The starting design is a 116-residue nanobody that sits against a mostly helical face of a bacterial YlxR family protein.

Target sequence: MTGKHIPIRTCVGCRRRDAQERLVRIAVDQGRPVVDPMRKRPGRGAYVHADPVCATRAVRGRGLARGLRLGGAIPTDSQHLLLDQLMGEIAIESRRQ

Starting nanobody: QVQLVESGGGLVQPRGSLRLSCAASGFTSSIFLVSWYRQAPGKEREMVSTILIRSGRANYSDSVKGRFTISRDNAKNTVYLHMNSLKPEDTAVYYCNAYSDDDTPWGQGTQVTVSS

Co-folded model of the target and the binder:
């Protein structure tokens, strides 16, 4: 049995550590947070569980903005859009099971 | 502040149906997301279903997918959980929870019992 080393990341929503595959990466594009499901975007990233509660905590709280080193709070309309995108990724992950 | 009141629980036969309601009052425009949880005796509270209020996008746990449907009526500030094909293992206290700007309130819970 060949073992694989799976990176461990901290969820910015709940602050618990987990395997990277259980998490969705969020990166920065032109100062804005964007979901990076393929983990291809360069630069700083933050990770959040593929889970609605963790996603909401990360986006509404300071966790995501702090993890991405944004200059301030994520605007409310951007929060709603980002949550919708994350919920879409959660649905995709559920179908893979 | 936001207050939540659940209703619609009761005793039902296996393969029966129930509709739970989660009525929100107070500063309801600040609600981002509403979830249903359940807790059976001796078990941890588990998420059942979640809905984003603005878009209506919903998610379900594997144990209820295909049997339960979450929906919202924003004009009435109410979220519903339509439960079909009920099984004895669905017996639990069902709670709704809201994520809002100021707090994350819970309802009081409503008992669902599926008789054998």
């Amino acid at each position: 049995m060949t073992g694989k080393h799976i990176p461990i990341r901290t969820c910015v929503g709940c602050r618990r550590r987990d395997a990277q595959e259980r998490l969705v990466r969020i990166a920065v594009d032109q100062g804005r947070p964007v979901v990076d499901p393929m983990r291809k975007r360069p630069g700083r990233g933050a990770y959040v569980h593929a889970d609605p509660v963790c996603a909401t905590r990360a986006v509404r709280g300071r966790g995501l903005a702090r993890g991405l080193r944004l200059g301030g709070a994520i605007p409310t309309d951007s929060q709603h859009l980002l949550l919708d995108q994350l919920m879409g990724e959660i649905a995709i992950e559920s179908r893979r099971q | 502040q936001v207050q939540l009141v659940e209703s619609g629980g009761g005793l039902v036969q296996p393969r029966g149906s129930l509709r739970l309601s989660c009525a929100a009052s107070g500063f309801t425009s600040s609600i981002f997301l509403v979830s249903w949880y359940r807790q059976a005796p001796g078990k941890e509270r588990e998420m059942v279903s979640t809905i984003l209020i603005r878009s209506g996008r919903a998610n379900y746990s594997d144990s209820v997918k295909g049997r339960f449907t979450i929906s919202r009526d924003n004009a009435k500030n109410t979220v519903y959980l339509h439960m079909n094909s009920l099984k004895p293992e669905d017996t639990a206290v069902y709670y709704c929870n809201a994520y809002s700007d100021d707090d994350t309130p819970w309802g009081q819970g409503t008992q669902v019992t599926v008789s054998s």

Residues are numbered sequentially along each chain, without an antibody numbering scheme. In CDR1, Phe32 rests against the target's Arg60, Gln79, His80 and Leu83. CDR2 covers target Leu83, Asp84 and Met87, while CDR3 reaches Val53, Thr56, Arg57 and Arg60. Both chains have an Arg57, so watch which is meant. All structures and binding effects here are computed, not measured.

## Round 1: Thr104Glu

Thr104Glu, in CDR3, is predicted to be tolerated, with no real gain. The threonine has no steady target contact, and the glutamate only grazes target Arg57. The charges are complementary, but the contact is probably too marginal to matter. The starting design remains the current lead.

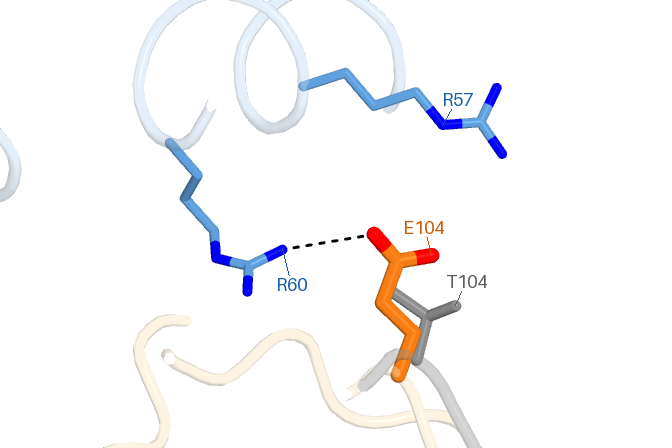
Thr104Glu near target Arg57 and Arg60, with the old side chain gray, the new one orange and target residues blue. Throughout, dashed lines are the polar contacts of just the one model drawn; the text goes by what most predictions agree on, which may be fewer bonds.

## Round 2: Arg57Asp

Arg57Asp, in the binder's CDR2, is predicted to impair binding. The arginine forms a salt bridge with target Asp84, hydrogen-bonds to its backbone and lies against Met87 and Gly88. The variant cannot be placed with confidence, but a negative charge beside Asp84 plausibly turns attraction into repulsion. The swap is dropped.

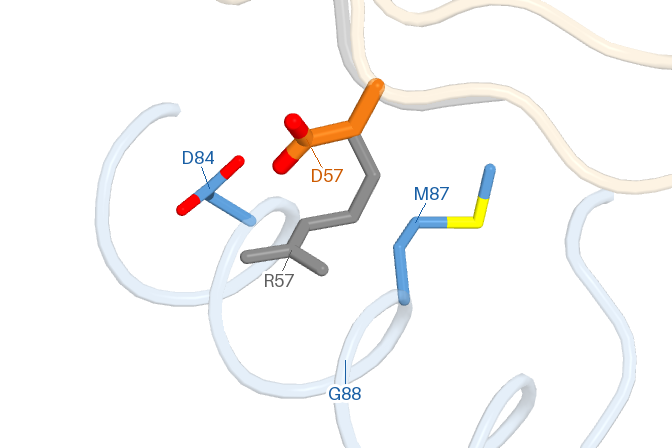
Arg57Asp laid onto the earlier design's pose, with target Asp84, Met87 and Gly88.

## Round 3: Arg54His

With Arg54His in CDR2, predicted affinity increases. Histidine gives up the arginine's salt bridge to target Asp77, stays against His80 and adds a hydrogen bond to Asp84. Binder Arg57 also loses touch with Gly88. A compact polar ring may suit this spot better than a long, flexible chain. This becomes the current lead.

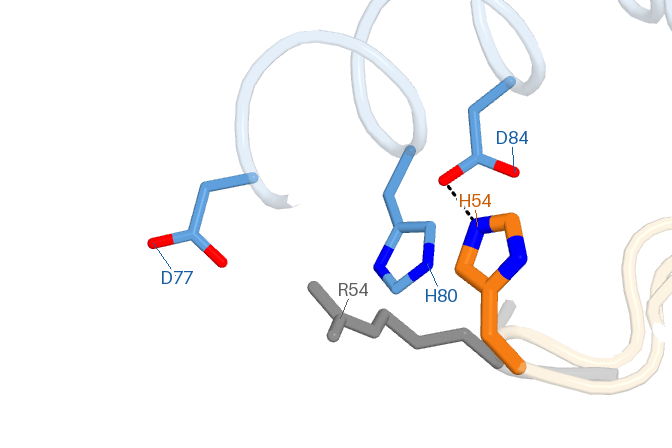
Arg54His with target Asp77, His80 and Asp84.

## Round 4: Leu33Pro

Leu33Pro, in CDR1, leaves the modelled interaction about as strong as before. Proline keeps the leucine's contact with target Pro52 and adds Thr56. As the pose shifts, binder Ile31 reaches Arg60 and His80, and binder His54 meets Leu83, but Phe32 leaves Arg60. These changes seem to cancel, and Leu33 stays.

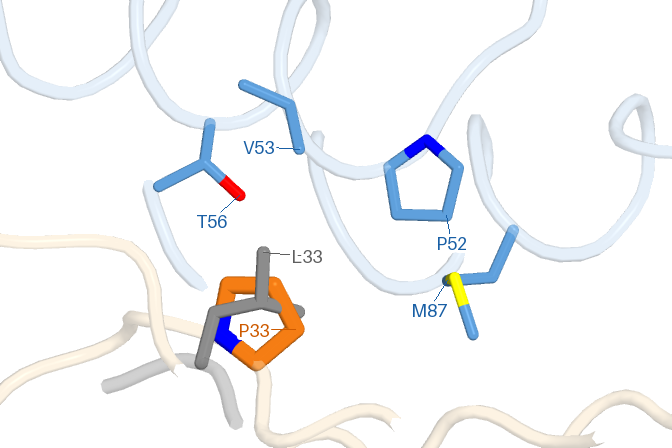
Leu33Pro with target Pro52, Val53, Thr56 and Met87.

## Round 5: His54Ala/Tyr99Trp

His54Ala/Tyr99Trp is predicted to be severely damaging. In the current lead, His54 engages target His80 and Asp84, while Tyr99 in CDR3 lies across Val53, Thr56 and Arg57. The variant has no reliable pose. Removing one ring and enlarging another could disturb both patches, but this round cannot divide the blame. Neither swap is kept.

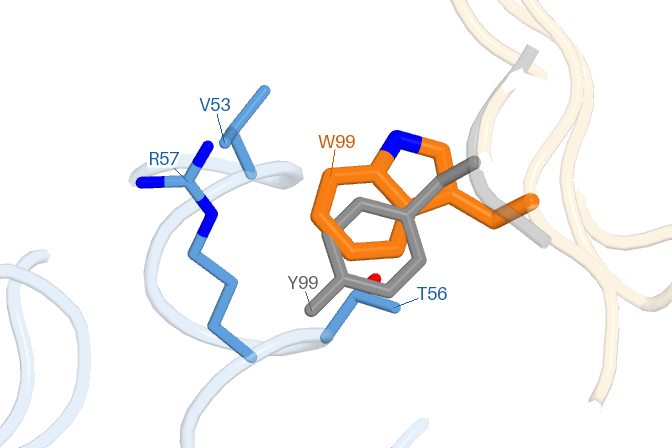
Tyr99Trp with target Val53, Thr56 and Arg57.

## Round 6: Phe32Trp

The modelled interaction gets stronger with Phe32Trp in CDR1. In the current lead's model, phenylalanine touches target Thr56 and Arg60. Tryptophan keeps Arg60 and spreads across Thr76, Gln79, His80 and Leu83. Its broader ring probably buries more of the surface between the two helices. The swap is carried forward.

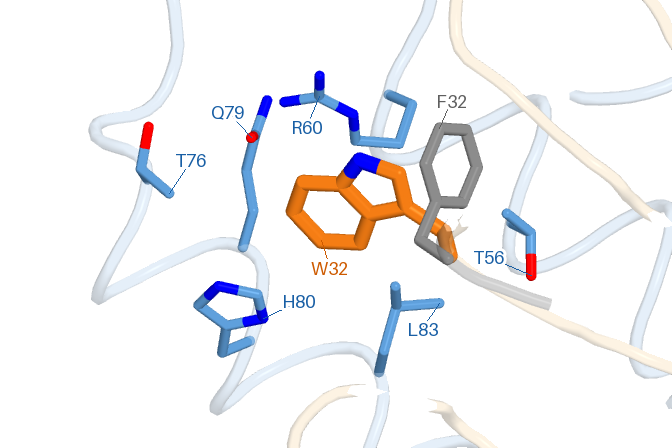
Phe32Trp with target Thr56, Arg60, Thr76, Gln79, His80 and Leu83.

## Round 7: Tyr99Trp

Predicted affinity decreases sharply with Tyr99Trp alone. Tyrosine lies against target Thr56 and Arg57, and tryptophan keeps both while adding Val53, so the contacts do not explain the loss. The bulkier ring may fit awkwardly, which could also have contributed in round 5. Tyr99 stays.

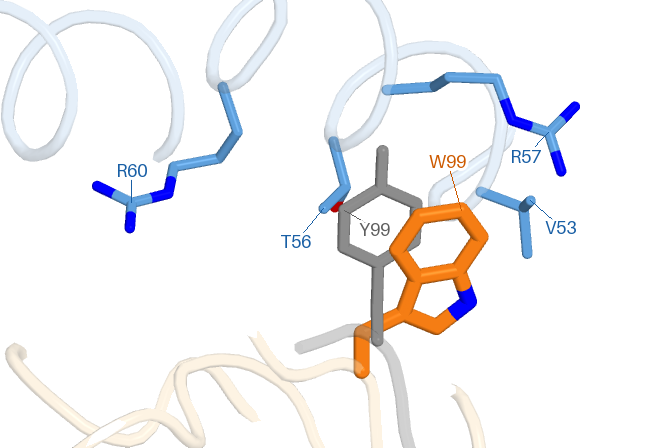
Tyr99Trp with target Val53, Thr56, Arg57 and Arg60.

## Round 8: Trp32Tyr/Leu33Ile

Trp32Tyr/Leu33Ile is predicted to impair binding badly. Tyrosine touches and hydrogen-bonds to target Arg60, but gives up Thr76, Gln79, His80 and Leu83. Isoleucine holds Pro52 and loses Val53. Binder His54 gains a hydrogen bond to His80, yet the new polar contacts apparently cannot replace the lost packing. Either swap could be responsible, and both are discarded.

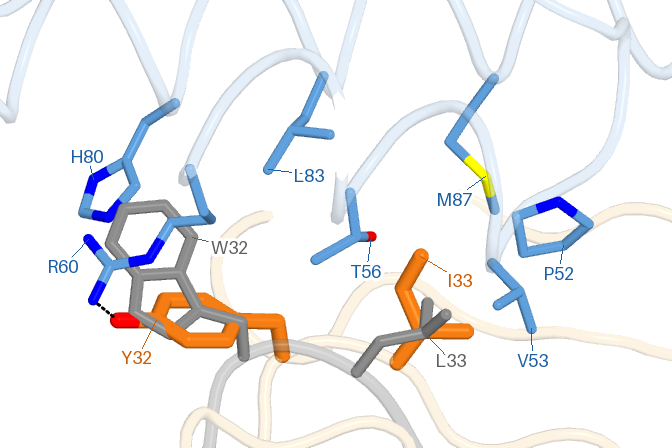
Trp32Tyr/Leu33Ile with target Pro52, Val53, Thr56, Arg60, His80 and Leu83.

## Round 9: Trp32Leu/Thr50Ile

Trp32Leu/Thr50Ile is predicted to be tolerated, without an advantage. Leucine keeps target Arg60 and Leu83, trading Thr76, Gln79 and His80 for Thr56. In CDR2, Ile50 touches Pro52 just as threonine does.

Elsewhere, the backbone of binder Ser30 hydrogen-bonds to Arg60, Leu33 loses Pro52 and Val53, and Tyr99 moves from target Arg57 to Pro52. A smaller nonpolar residue can apparently serve at 32, at least alongside Ile50. The current lead is unchanged.

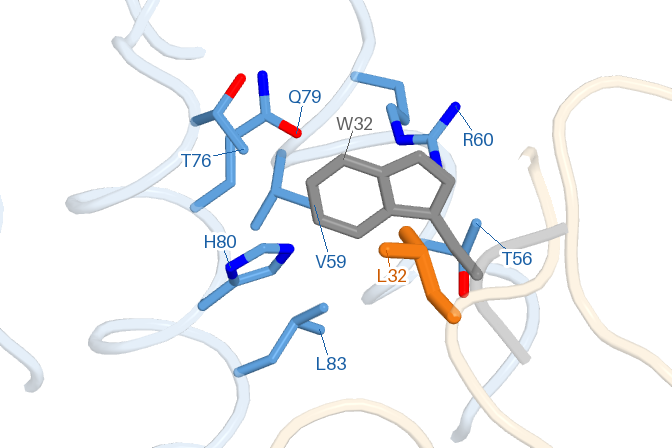
Trp32Leu with target Thr56, Arg60, Thr76, Gln79, His80 and Leu83.

## Round 10: Leu33Tyr/His54Leu

With Leu33Tyr/His54Leu, the modelled interaction gets much weaker. Tyrosine keeps target Pro52 and exchanges Val53 for Thr56, while Leu54 still touches His80. The pose shifts: the backbones of binder Ser100 and Asp101 hydrogen-bond to Arg60, and Tyr99 leaves target Arg57. Extra bulk at 33 or the loss of a polar ring at 54 could be the cause. Neither is adopted.

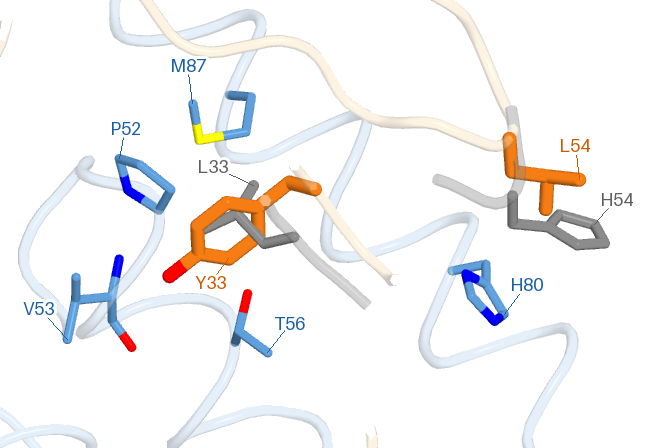
Leu33Tyr/His54Leu with target Pro52, Val53, Thr56, His80 and Met87.

## Round 11: Arg57Ile/Thr104Glu

Arg57Ile/Thr104Glu is predicted to be advantageous. Binder Ile57 gives up the arginine's hydrogen bond to the Asp84 backbone and instead nestles against target Asp84 and Met87, a sensible match for methionine's nonpolar chain. Glu104 forms a salt bridge with target Arg57, where threonine has no steady contact. Binder Leu33 also gains Thr56, Asn59 meets Pro52, and framework Lys65 hydrogen-bonds to Ser94.

Thr104Glu alone made little difference in round 1, but that was on a different background and without the salt bridge, so the credit stays with the pair. Both join the current lead.

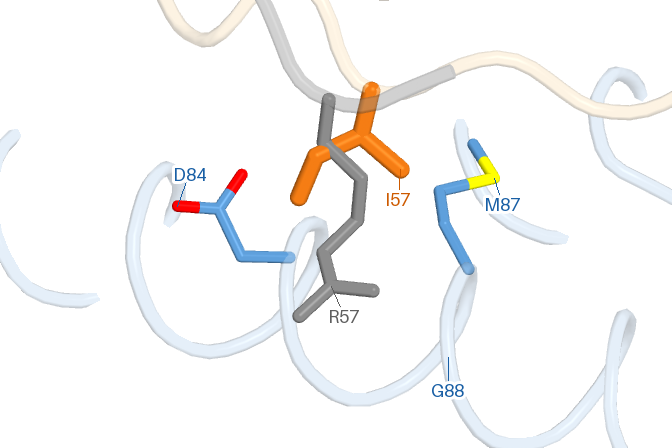
Arg57Ile with target Asp84, Met87 and Gly88.

## Round 12: Ile57Trp/Asn59Val

Ile57Trp/Asn59Val, both in CDR2, brings a large decrease in predicted affinity. Tryptophan keeps target Met87 but trades Asp84 for Gly88. Valine still touches Pro52, though its side chain cannot make the asparagine's hydrogen bond to the Met87 backbone. Binder Trp32 loses Thr76, Leu33 loses Pro52 and Lys65 loses Ser94. Bulk, the missing bond or both may unsettle the interface, and the pair is dropped.

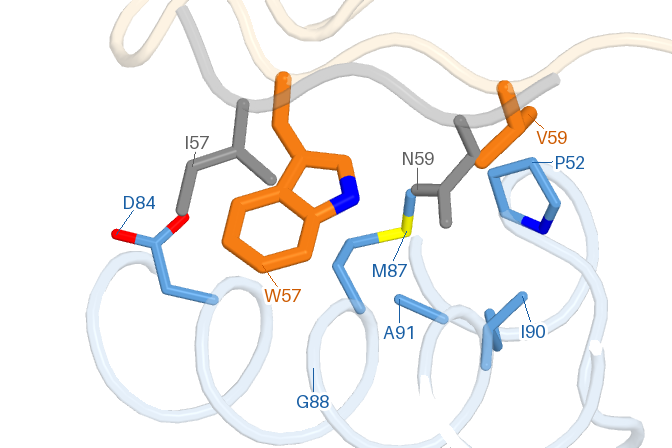
Ile57Trp/Asn59Val with target Pro52, Asp84, Met87 and Gly88.

## Round 13: Ala58Thr/Ser100Thr

Ala58Thr/Ser100Thr is predicted to be highly damaging. Neither original residue has a steady target contact. Thr58 in CDR2 merely brushes target Met87, and Thr100 in CDR3 stays clear. Binder Asn59 does lose its hydrogen bond to the Met87 backbone, so the branched threonines may alter loop shape, but the contacts explain little of so large a drop. Both are left out.

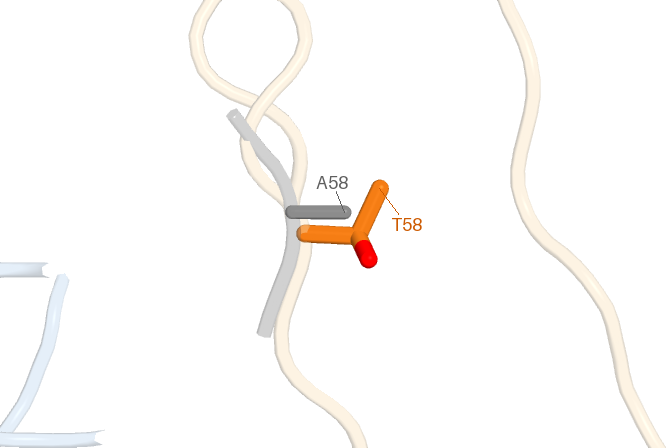
Ala58Thr, with no target residue close enough to be drawn.

## Round 14: Leu52Val

The modelled interaction gets weaker with Leu52Val in CDR2. Both side chains touch target Leu83 and Met87, but in the variant binder Trp32 loses Thr76 and Asn59 loses its bond to the Met87 backbone. The shorter valine probably fills this hydrophobic patch less well and lets its neighbours slip. Leu52 stays.

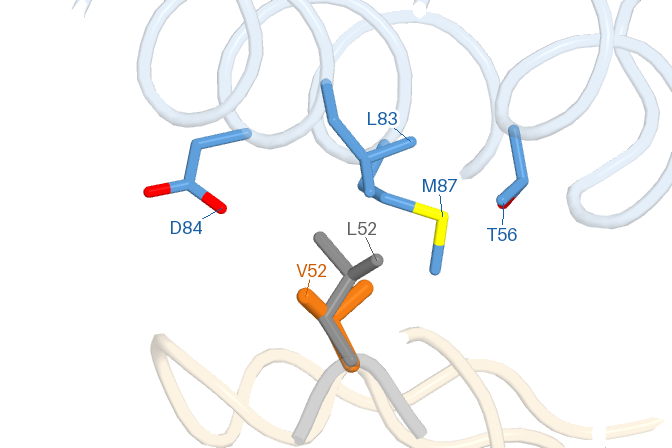
Leu52Val with target Thr56, Leu83, Asp84 and Met87.

## Round 15: Leu33Tyr

On its own, Leu33Tyr is predicted to impair binding. Tyrosine keeps target Val53 and Thr56 and hydrogen-bonds to target Arg57, but leaves Pro52. The pose shifts, with binder Trp32 trading Thr76 for Thr56, Thr50 moving from Pro52 to Val53, Leu52 reaching Pro52, and His54 losing His80. Since compact proline is tolerated here, the ring may simply be too large. The current lead keeps Leu33.

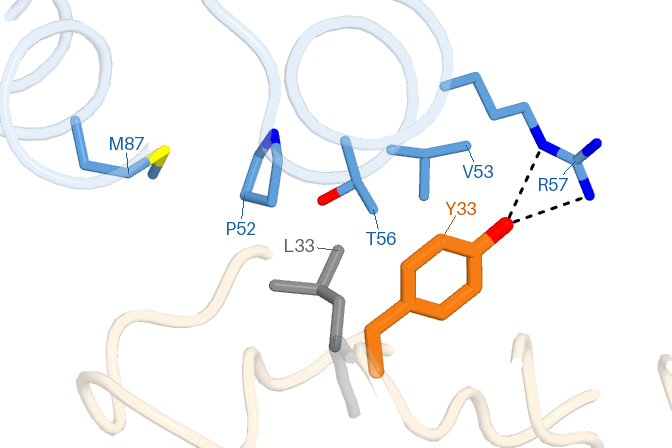
Leu33Tyr with target Pro52, Val53, Thr56, Arg57 and Met87.

## Round 16: Glu104Arg

Glu104Arg is predicted to impair binding severely. It removes the salt bridge to target Arg57, and no trustworthy pose emerges. Placing a positive charge opposite another is the likely problem, so Glu104 stays.

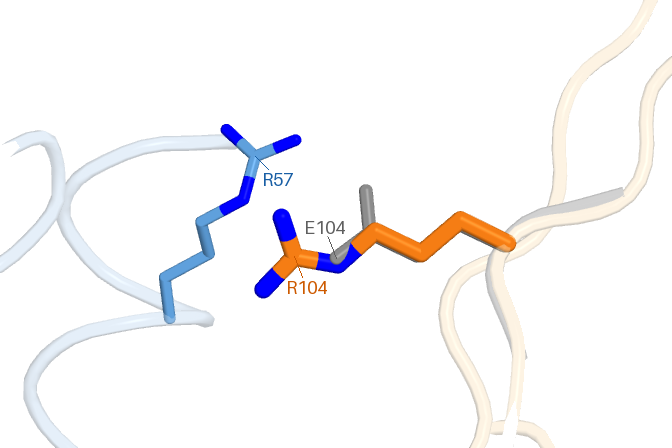
Glu104Arg laid onto the earlier design's pose, with target Arg57.

## The final design and what the target wants

The best design is the lead from round 11, carrying Phe32Trp/Arg54His/Arg57Ile/Thr104Glu. Its interface is modelled with confidence, and its predicted binding is far better than the starting design's.

Final sequence: QVQLVESGGGLVQPRGSLRLSCAASGFTSSIWLVSWYRQAPGKEREMVSTILIHSGIANYSDSVKGRFTISRDNAKNTVYLHMNSLKPEDTAVYYCNAYSDDDEPWGQGTQVTVSS

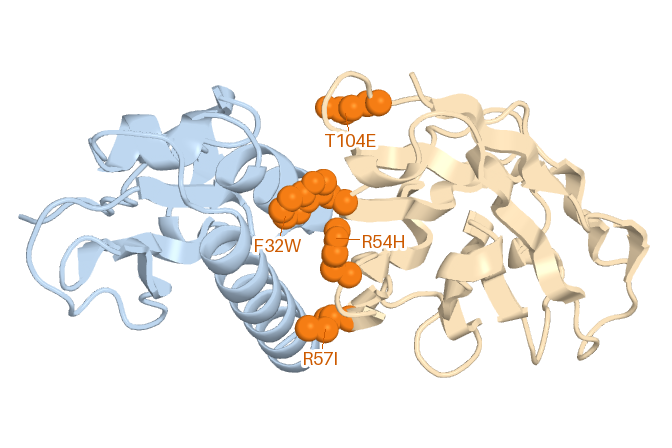
The whole final complex, with the target pale blue, the binder pale orange and the side chains that differ from the start as orange spheres.

The predictions favor a well-fitted nonpolar core. Binder Trp32 spans the target surface from Arg60 to Leu83, although leucine is tolerated there together with Ile50. Position 33 suits a modest nonpolar side chain against target Pro52, Val53 and Thr56. Binder Leu52 covers Leu83 and Met87, with Ile57 beside it on Met87, and Tyr99 lies along target Thr56, Arg57 and Arg60.

Around that core, the predictions favor matched polar groups. Binder His54 sits against His80, while Ser55, Asn59 and Lys65 hydrogen-bond to Asp84, the Met87 backbone and Ser94, respectively. The acidic Asp101 and Glu104 pair with target Arg60 and Arg57.

The models argue against like charges facing the target, namely aspartate at binder position 57 or arginine at 104. They also disfavor larger rings at 33 or 99 and shortening Leu52 to valine. Tyrosine at 32, isoleucine at 33, alanine or leucine at 54, tryptophan at 57, valine at 59 and threonine at 58 or 100 appear only in damaging pairs, so treat each as a suspect whose individual effect is unknown.